Designing a minibinder against bacterial archease

A phenylalanine stands out on one helix of bacterial archease, its aromatic ring part of a site that also takes in nearby strands and loops. This protein is the target, and the binder is a 67-residue miniprotein built around helices.

Target sequence: MDERRHRYKQIEHTADAGIQVFGATLGELFENAAFGLFDIIGDLERVEAGLERAVSVTATDLEALLVAWLSELNFLFQTEREIYNEFRVTRIDQAELSAVVGGEKLDLSRHEIYTEVKAVTYHQLYVKQTAAGWEAQVIFDL

Starting binder sequence: RRRFARRLTEKEIRAGAFLYYFLRRHEEEGNREVILRELEIHRRRFGFESVEDVYDFAEEAYEEARR

Modelled complex:
Amino acid sequence: MDERRHRYKQIEHTADAGIQVFGATLGELFENAAFGLFDIIGDLERVEAGLERAVSVTATDLEALLVAWLSELNFLFQTEREIYNEFRVTRIDQAELSAVVGGEKLDLSRHEIYTEVKAVTYHQLYVKQTAAGWEAQVIFDL
Amino acid sequence: RRRFARRLTEKEIRAGAFLYYFLRRHEEEGNREVILRELEIHRRRFGFESVEDVYDFAEEAYEEARR
């Protein structure tokens, strides 16, 4: 069984991609969301985490924080040409997140990229607490 | 301090074009708070004096990326 099933599952959408994300804690939820984003972008098994980058975002609520988090990582992928496969949230609450992400410089001779995410959207976005922990849903424009 | 009317680097073109799409997408949804947050983040990141400069930078980069 693929280990990623406990982190997220992809949901069907006509022209876009979406994920439902799960976590026992809020930090794990956001880590698994980031993993889901990059797992859609490319083959993370070919990524060797040789660099680390500190990332911090703030927002007014958890849904906005999730969008800010994923949007910042996608921005870094697009502009710094860094692909990440390790995500460690070091601090998170309702308004801010600090994390260290691991990955490497993009190298198209070794890395397989499936698609580019044009935007992380608010469409059908939610973050909610459940009996098992946390669940979220986010839709990406491709 | 960067000026959007000068020649953009490839990195700036990628950054601005990506940002412009994001801003336009959220304008269509009416997400004013999201737009203002992103403009301020990138104003600080690129060292612009105003959020208007960020939007102008993003638009210029978007058009440059399409050439």

All structures and changes in binding here are computed, and none is confirmed by measurement. The starting design has no reliably modelled position on the target. Each mutant carries one binder edit and is compared with the best design so far.

Is the valine 34 to alanine mutant predicted to be affinity-enhancing, affinity-reducing or neutral?

Prediction: Affinity-reducing. The edit trims a branched side chain in the binder's second helix to a methyl group. Neither version can be placed on the target with confidence, so contacts cannot explain the drop. Val34 stays.

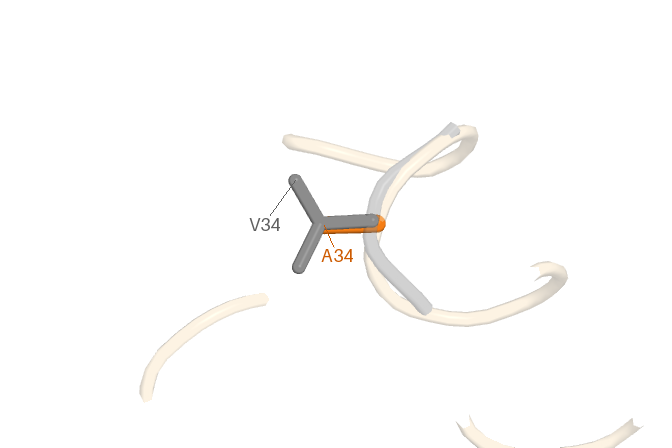
Valine 34 to alanine, with the old side chain in gray overlaid on the new in orange; target residues, blue in these close-ups, are too distant to appear here. Throughout, dashed lines are the polar contacts of just the one model drawn; the text goes by what most predictions agree on, which may be fewer bonds.

Is changing phenylalanine 18 to alanine likely to improve, impair or maintain binding?

Prediction: Likely impairs. This removes an aromatic ring from the binder's first helix. The docking is again uncertain before and after, so no particular lost contact can be blamed. Phe18 stays.

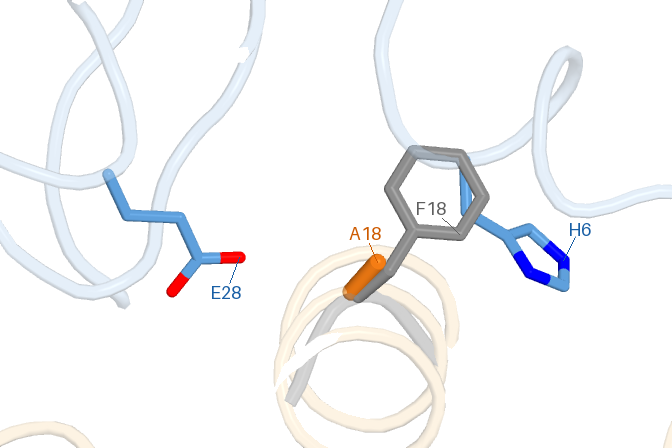
Phenylalanine 18 to alanine, the old binder overlaid on the new pose, with target His6 and Glu28.

True or false: changing isoleucine 35 to valine is predicted to favor binding.

Prediction: True, and by a large margin. The binder now takes up a credible position on the target, although Val35, in the second helix, makes no lasting contact with it. The slightly smaller side chain may help the binder's own helices fit together, but the contacts do not show this. The mutant becomes the best design so far.

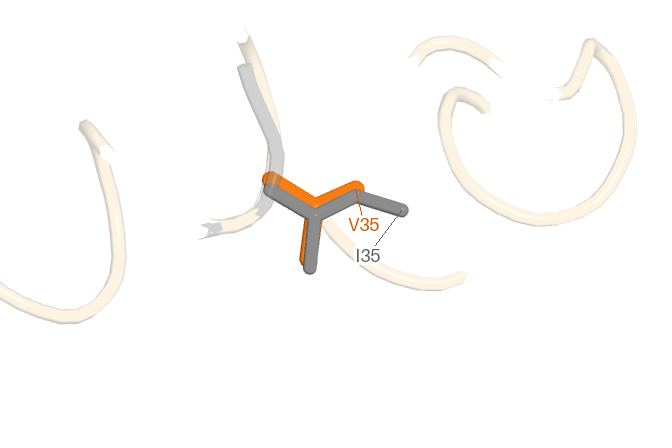
Isoleucine 35 to valine, with no target residue near enough to draw.

Does changing alanine 17 to arginine leave predicted binding intact?

Prediction: Yes, and it improves it greatly. Ala17, in the first helix, has no steady partner on the target, whereas the long, positive arginine forms a salt bridge with target Glu116. Elsewhere, binder Phe18 trades target Gln78 for Ser71, binder Arg25 settles against target Ala119, and binder Glu29 hydrogen bonds to the backbone of target Tyr122. The new charge pair plausibly anchors the helix and helps it seat along its length. Arg17 is carried forward with Val35.

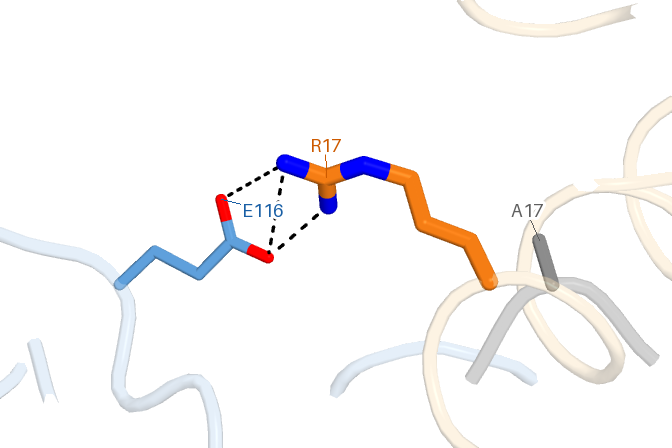
Alanine 17 to arginine, with target Glu116.

How does the tyrosine 21 to tryptophan mutant classify in the model: affinity-enhancing, affinity-reducing or neutral?

Prediction: Strongly affinity-reducing. Tyr21, in the first helix, lies against target Lys118, whose long hydrocarbon stem suits an aromatic neighbor. With tryptophan, the binder no longer docks convincingly. The larger double ring may not fit the space.

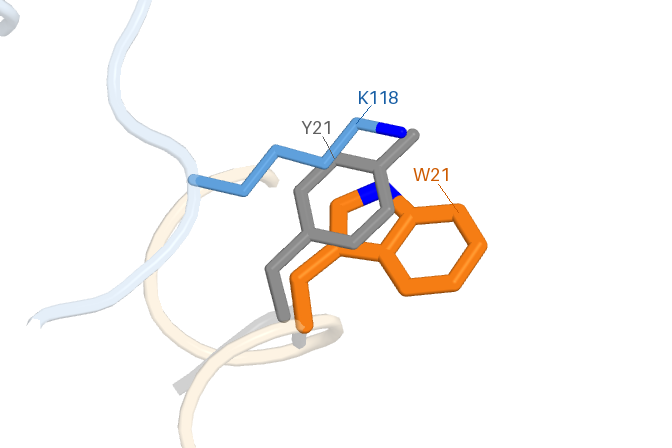
Tyrosine 21 to tryptophan, overlaid on the earlier pose, with target Lys118.

Would changing tyrosine 21 to glutamine be expected to improve, impair or maintain binding?

Prediction: Likely impairs. Glutamine still touches target Lys118, but binder Phe18 loses its contact with target Ser71. A flexible polar side chain probably supports this part of the helix less well than tyrosine's flat ring.

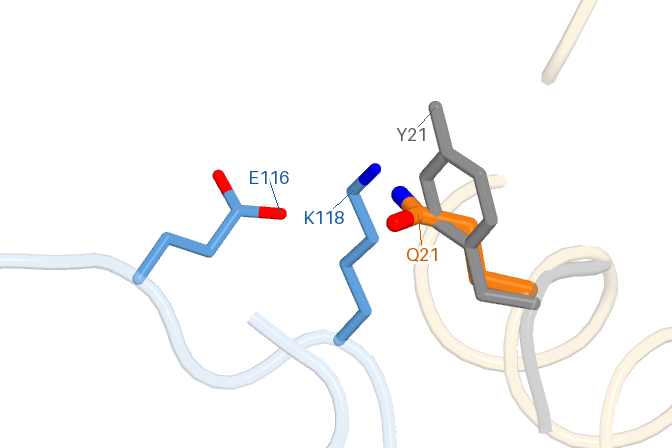
Tyrosine 21 to glutamine, with target Glu116 and Lys118.

True or false: relative to the best design so far, changing tyrosine 21 to arginine is predicted to favor binding.

Prediction: False; it is expected to disfavor binding. Arginine keeps the contact with target Lys118 and adds a hydrogen bond to Gln78 and a salt bridge with Glu116. Binder Lys11, Phe18 and Phe22 also pick up target Glu80, Gln78 and Ala119, respectively. However, Phe18 leaves target Ser71, and binder Glu29 and Asn31 both let go of target Tyr122. The new polar bonds seem to come at the cost of the helix's overall seating. Tyr21 stays, apparently a better fit in size and shape than any of these replacements.

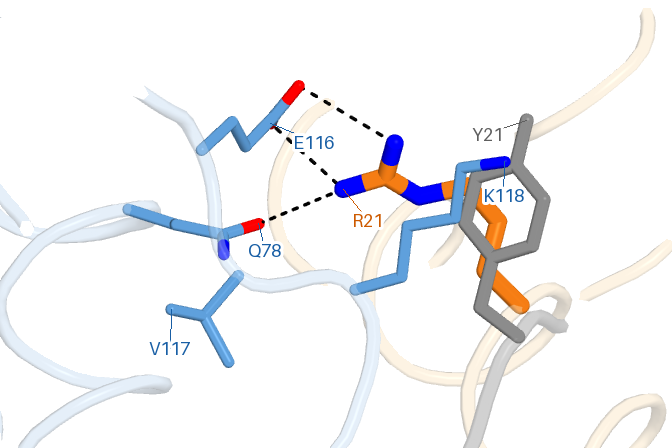
Tyrosine 21 to arginine, with target Gln78, Glu116 and Lys118.

Does predicted binding remain intact on changing phenylalanine 18 to methionine?

Prediction: No, the edit impairs it. The phenylalanine ring rests against Ser71, Asn74 and Phe75 on the target's helix. Methionine meets target Gln78 and Lys118 instead, and binder Glu29 and Asn31 lose their hold on target Tyr122. Being hydrophobic is apparently not enough here, and the broad, rigid ring is kept.

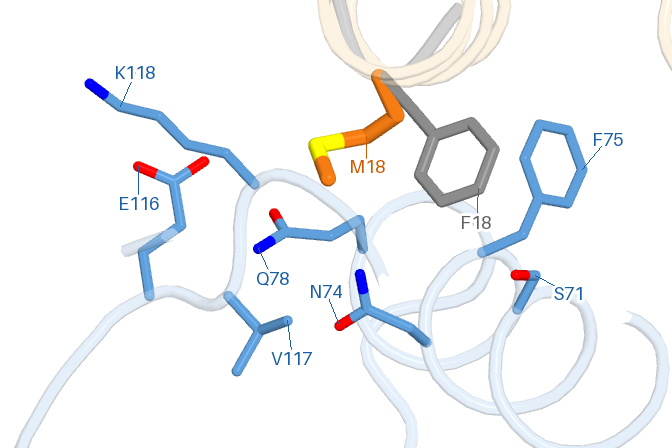
Phenylalanine 18 to methionine, with target Ser71, Asn74, Phe75, Gln78 and Lys118.

Is the arginine 25 to tyrosine mutant computed to be affinity-enhancing, affinity-reducing or neutral?

Prediction: Affinity-reducing. Arg25, in the first helix, lies along target Ala119 and Thr121 and forms a salt bridge with Asp141. Tyrosine touches the same residues but has no charge to offer the aspartate, which probably accounts for some of the drop. Binder Phe22 gains contact with target Ala119, while Phe18 loses target Ser71 and Glu29 loses its hydrogen bond to the target's Tyr122 backbone. Arg25 stays.

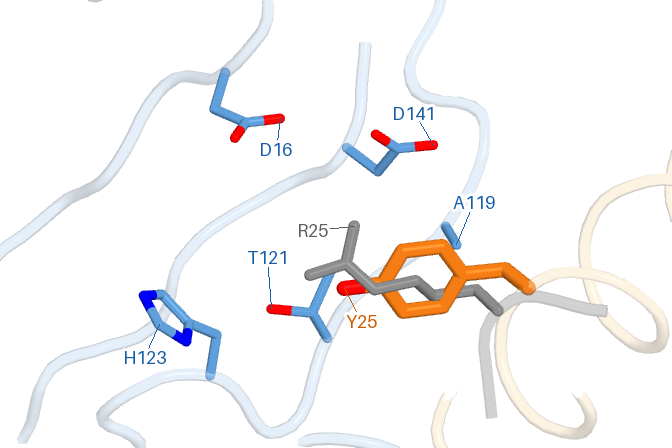
Arginine 25 to tyrosine, with target Ala119, Thr121 and Asp141.

Is changing arginine 45 to lysine likely to improve, impair or maintain binding?

Prediction: Likely impairs, and severely. Arg45, in the second helix, forms a salt bridge with target Glu72 and leans on target Phe75. Lysine keeps the positive charge, yet the binder's placement becomes unreliable. Arginine's longer reach and flat guanidinium group may be what lets it serve both the carboxylate and the ring.

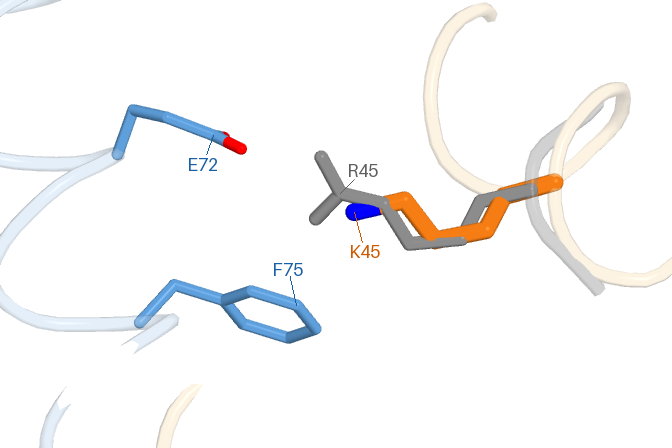
Arginine 45 to lysine, overlaid on the earlier pose, with target Glu72 and Phe75.

True or false: changing arginine 45 to leucine is predicted to favor binding.

Prediction: False; it is expected to disfavor binding strongly. Leucine could in principle nestle against target Phe75, but it cannot pair with Glu72, and again no dependable complex emerges. Taken with the lysine mutant, this suggests that neither charge nor hydrophobic surface is enough alone. Arg45 stays.

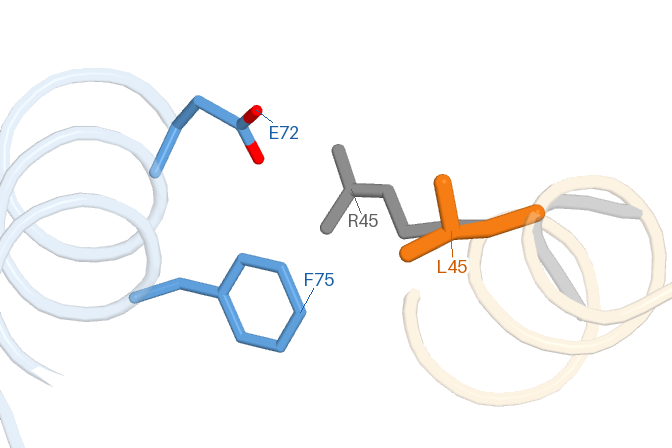
Arginine 45 to leucine, overlaid on the earlier pose, with target Glu72 and Phe75.

Does changing phenylalanine 22 to tryptophan leave predicted binding intact?

Prediction: No, it impairs it severely. Phe22, in the first helix, only grazes target Val67, Ser71, Lys118, Ala119 and Val120, between a helix and a strand. With tryptophan, the model cannot settle on a position for the binder. Such light contacts evidently need not mean there is room for a bigger ring.

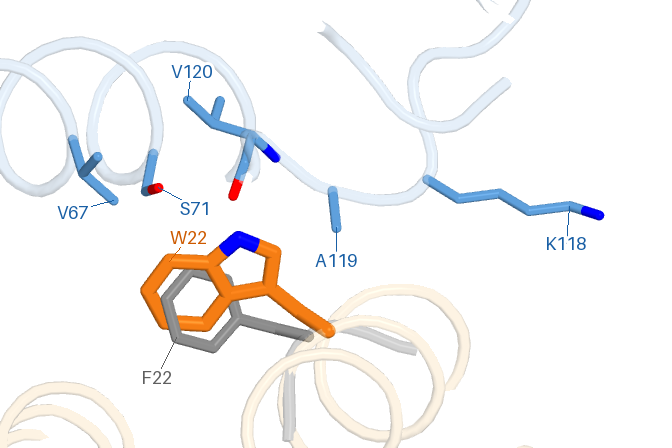
Phenylalanine 22 to tryptophan, overlaid on the earlier pose, with target Val67, Ser71, Lys118, Ala119 and Val120.

Is the tyrosine 20 to glutamate mutant predicted to be affinity-enhancing, affinity-reducing or neutral?

Prediction: Roughly neutral. Neither side chain at this first-helix position has a lasting target contact, which may be why so different a residue is tolerated. Binder Tyr21 gains contact with target Ala119 and a hydrogen bond to Asp141. Meanwhile, binder Arg25 slips off target Ala119 and Thr121, and Glu29 loses its bond to the target's Tyr122 backbone. With no clear advantage, the edit is not kept.

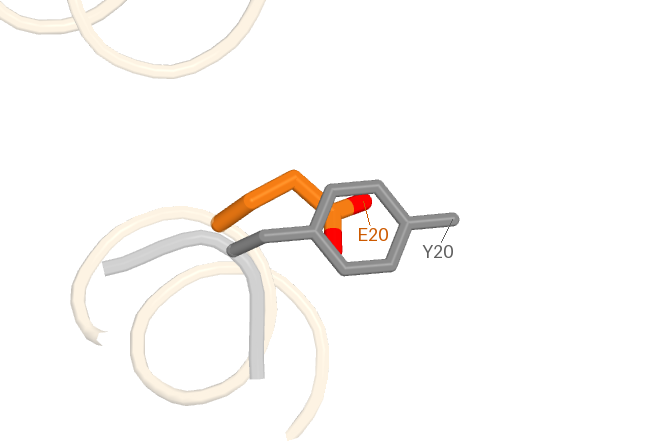
Tyrosine 20 to glutamate, with no target residue near enough to draw.

Would changing isoleucine 41 to lysine be expected to improve, impair or maintain binding?

Prediction: Likely improves. Ile41, in the second helix, does not engage the target steadily, but lysine reaches target Glu72 and forms a salt bridge, joining binder Arg45 at that carboxylate. One turn away, binder Arg37 gains hydrogen bonds to target Thr58, including its backbone. The added positive charge appears to draw this helix into closer engagement. The best design so far now carries Lys41 as well as Arg17 and Val35.

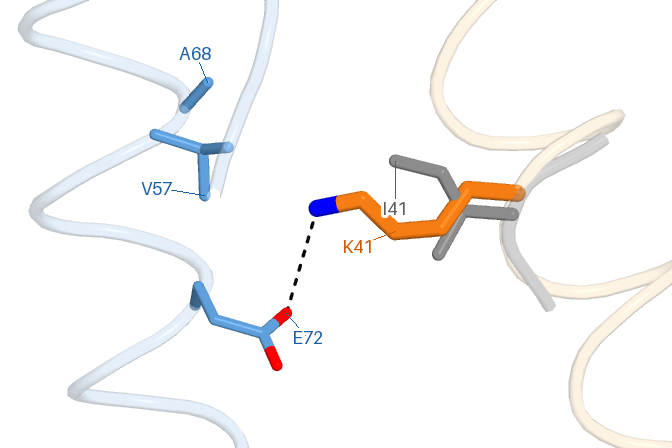
Isoleucine 41 to lysine, with target Val57, Ala68 and Glu72.

True or false: changing phenylalanine 22 to tyrosine is predicted to favor binding.

Prediction: False; it is expected to disfavor binding. In the current design, Phe22 sits against target Ser71. Tyrosine keeps that contact, hydrogen bonds to the serine and also touches target Ala119, but binder Phe18 loses its own contact with Ser71. Making room for the hydroxyl may cost more than the hydrogen bond returns.

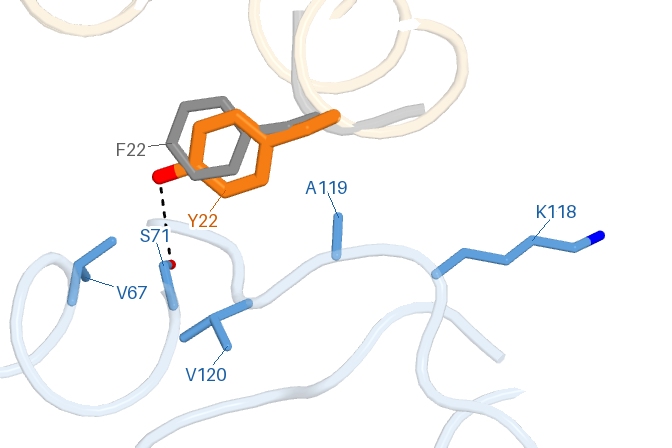
Phenylalanine 22 to tyrosine, with target Val67, Ser71, Lys118, Ala119 and Val120.

Does predicted binding remain intact on changing lysine 11 to glutamate?

Prediction: No, the edit impairs it severely. Lys11, near the start of the first helix, rests against target Thr79 and forms a salt bridge with Glu80. With the charge reversed, the binder has no trustworthy docked position. The likely cause is that an attraction to Glu80 becomes a repulsion. Lys11 stays.

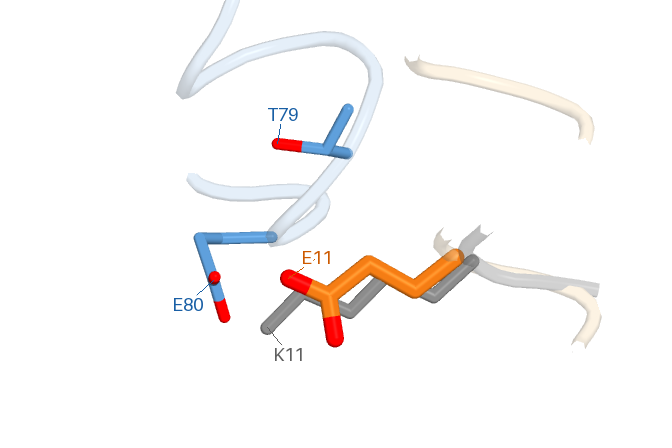
Lysine 11 to glutamate, overlaid on the earlier pose, with target Thr79 and Glu80.

How does the phenylalanine 22 to serine mutant classify in the model: affinity-enhancing, affinity-reducing or neutral?

Prediction: Strongly affinity-reducing. The small serine gives up the contact with target Ser71 and merely brushes Lys118 and Ala119. Binder Arg14 stops resting on target Thr79, and binder His26 loses both its contact with target Thr121 and its hydrogen bond to the Val120 backbone. Since tryptophan and tyrosine also fare worse, this space seems to call for a nonpolar ring of phenylalanine's size. Phe22 stays.

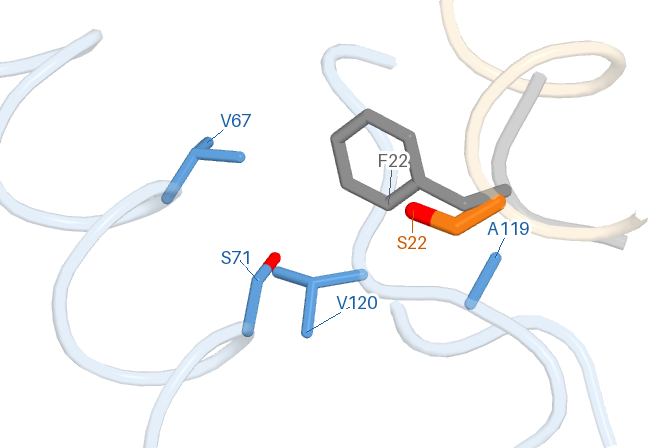
Phenylalanine 22 to serine, with target Val67, Ser71, Ala119 and Val120.

With Lys41 now in the binder, is changing arginine 25 to tyrosine likely to improve, impair or maintain binding?

Prediction: Likely impairs. As before, tyrosine touches target Ala119, Thr121 and Asp141 but forfeits the salt bridge. This time binder Arg37 also loses its hydrogen bonds to target Thr58. The side effects differ between the two backgrounds while the lost charge pair is common to both, making it the likelier cause. Arg25 stays.

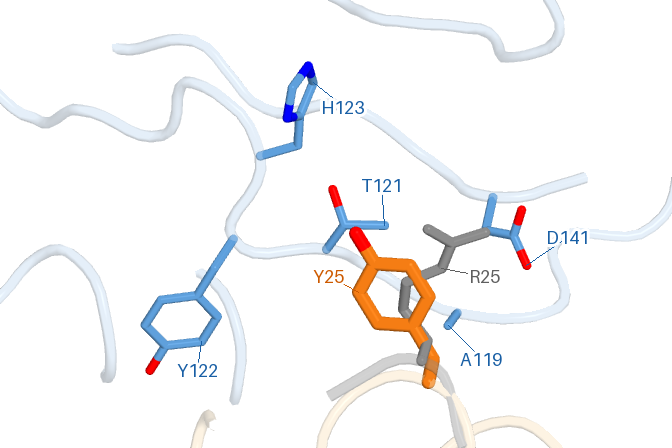
Arginine 25 to tyrosine in the Lys41 design, with target Ala119, Thr121 and Asp141.

The best design overall combines isoleucine 35 to valine, alanine 17 to arginine and isoleucine 41 to lysine. It is predicted to bind far better than the start, with a confidently modelled interface.

Final binder sequence: RRRFARRLTEKEIRAGRFLYYFLRRHEEEGNREVVLRELEKHRRRFGFESVEDVYDFAEEAYEEARR

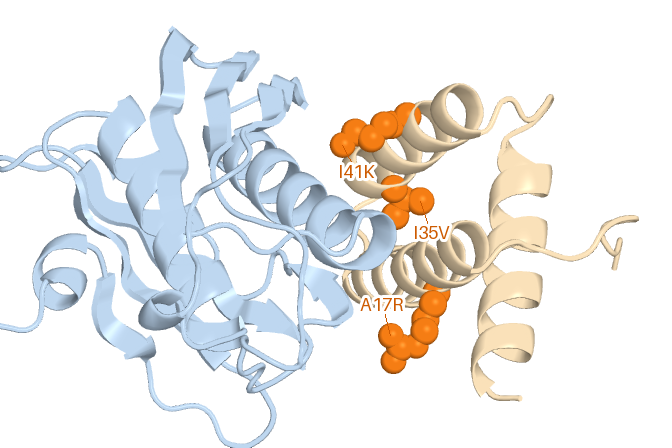
The final complex, with the target in pale blue, the binder in pale orange and the side chains that differ from the start as orange spheres.

What does this target want from a binder? The predictions favor positive side chains facing its acidic residues: binder Lys11 at Glu80, Arg17 at Glu116, Arg25 at Asp141, and Lys41 and Arg45 at Glu72. Position 45, which also meets target Phe75, appears to need arginine in particular. Among these charges, they favor closely fitted rings, with binder Phe18 against target Ser71, Asn74 and Phe75, Tyr21 against Lys118, and Phe22 against Ser71. Away from the interface, valine is preferred to isoleucine at position 35, and position 20 tolerates glutamate.

Other modelled contacts complete the interface, though most are untested by edits. Binder Ala15, His42 and Phe46 gather around target Phe75, and His26, Asn31 and Val34 around Tyr122. Binder Arg14, His26, Glu29 and Arg37 hydrogen bond to the target's backbone.

The predictions argue against removing or reversing the paired charges, and against enlarging, shrinking or replacing the rings at 18, 21 and 22. They also caution against judging an edit by its new bonds alone, since arginine at 21 and tyrosine at 22 each add polar contacts, displace others and lower predicted binding.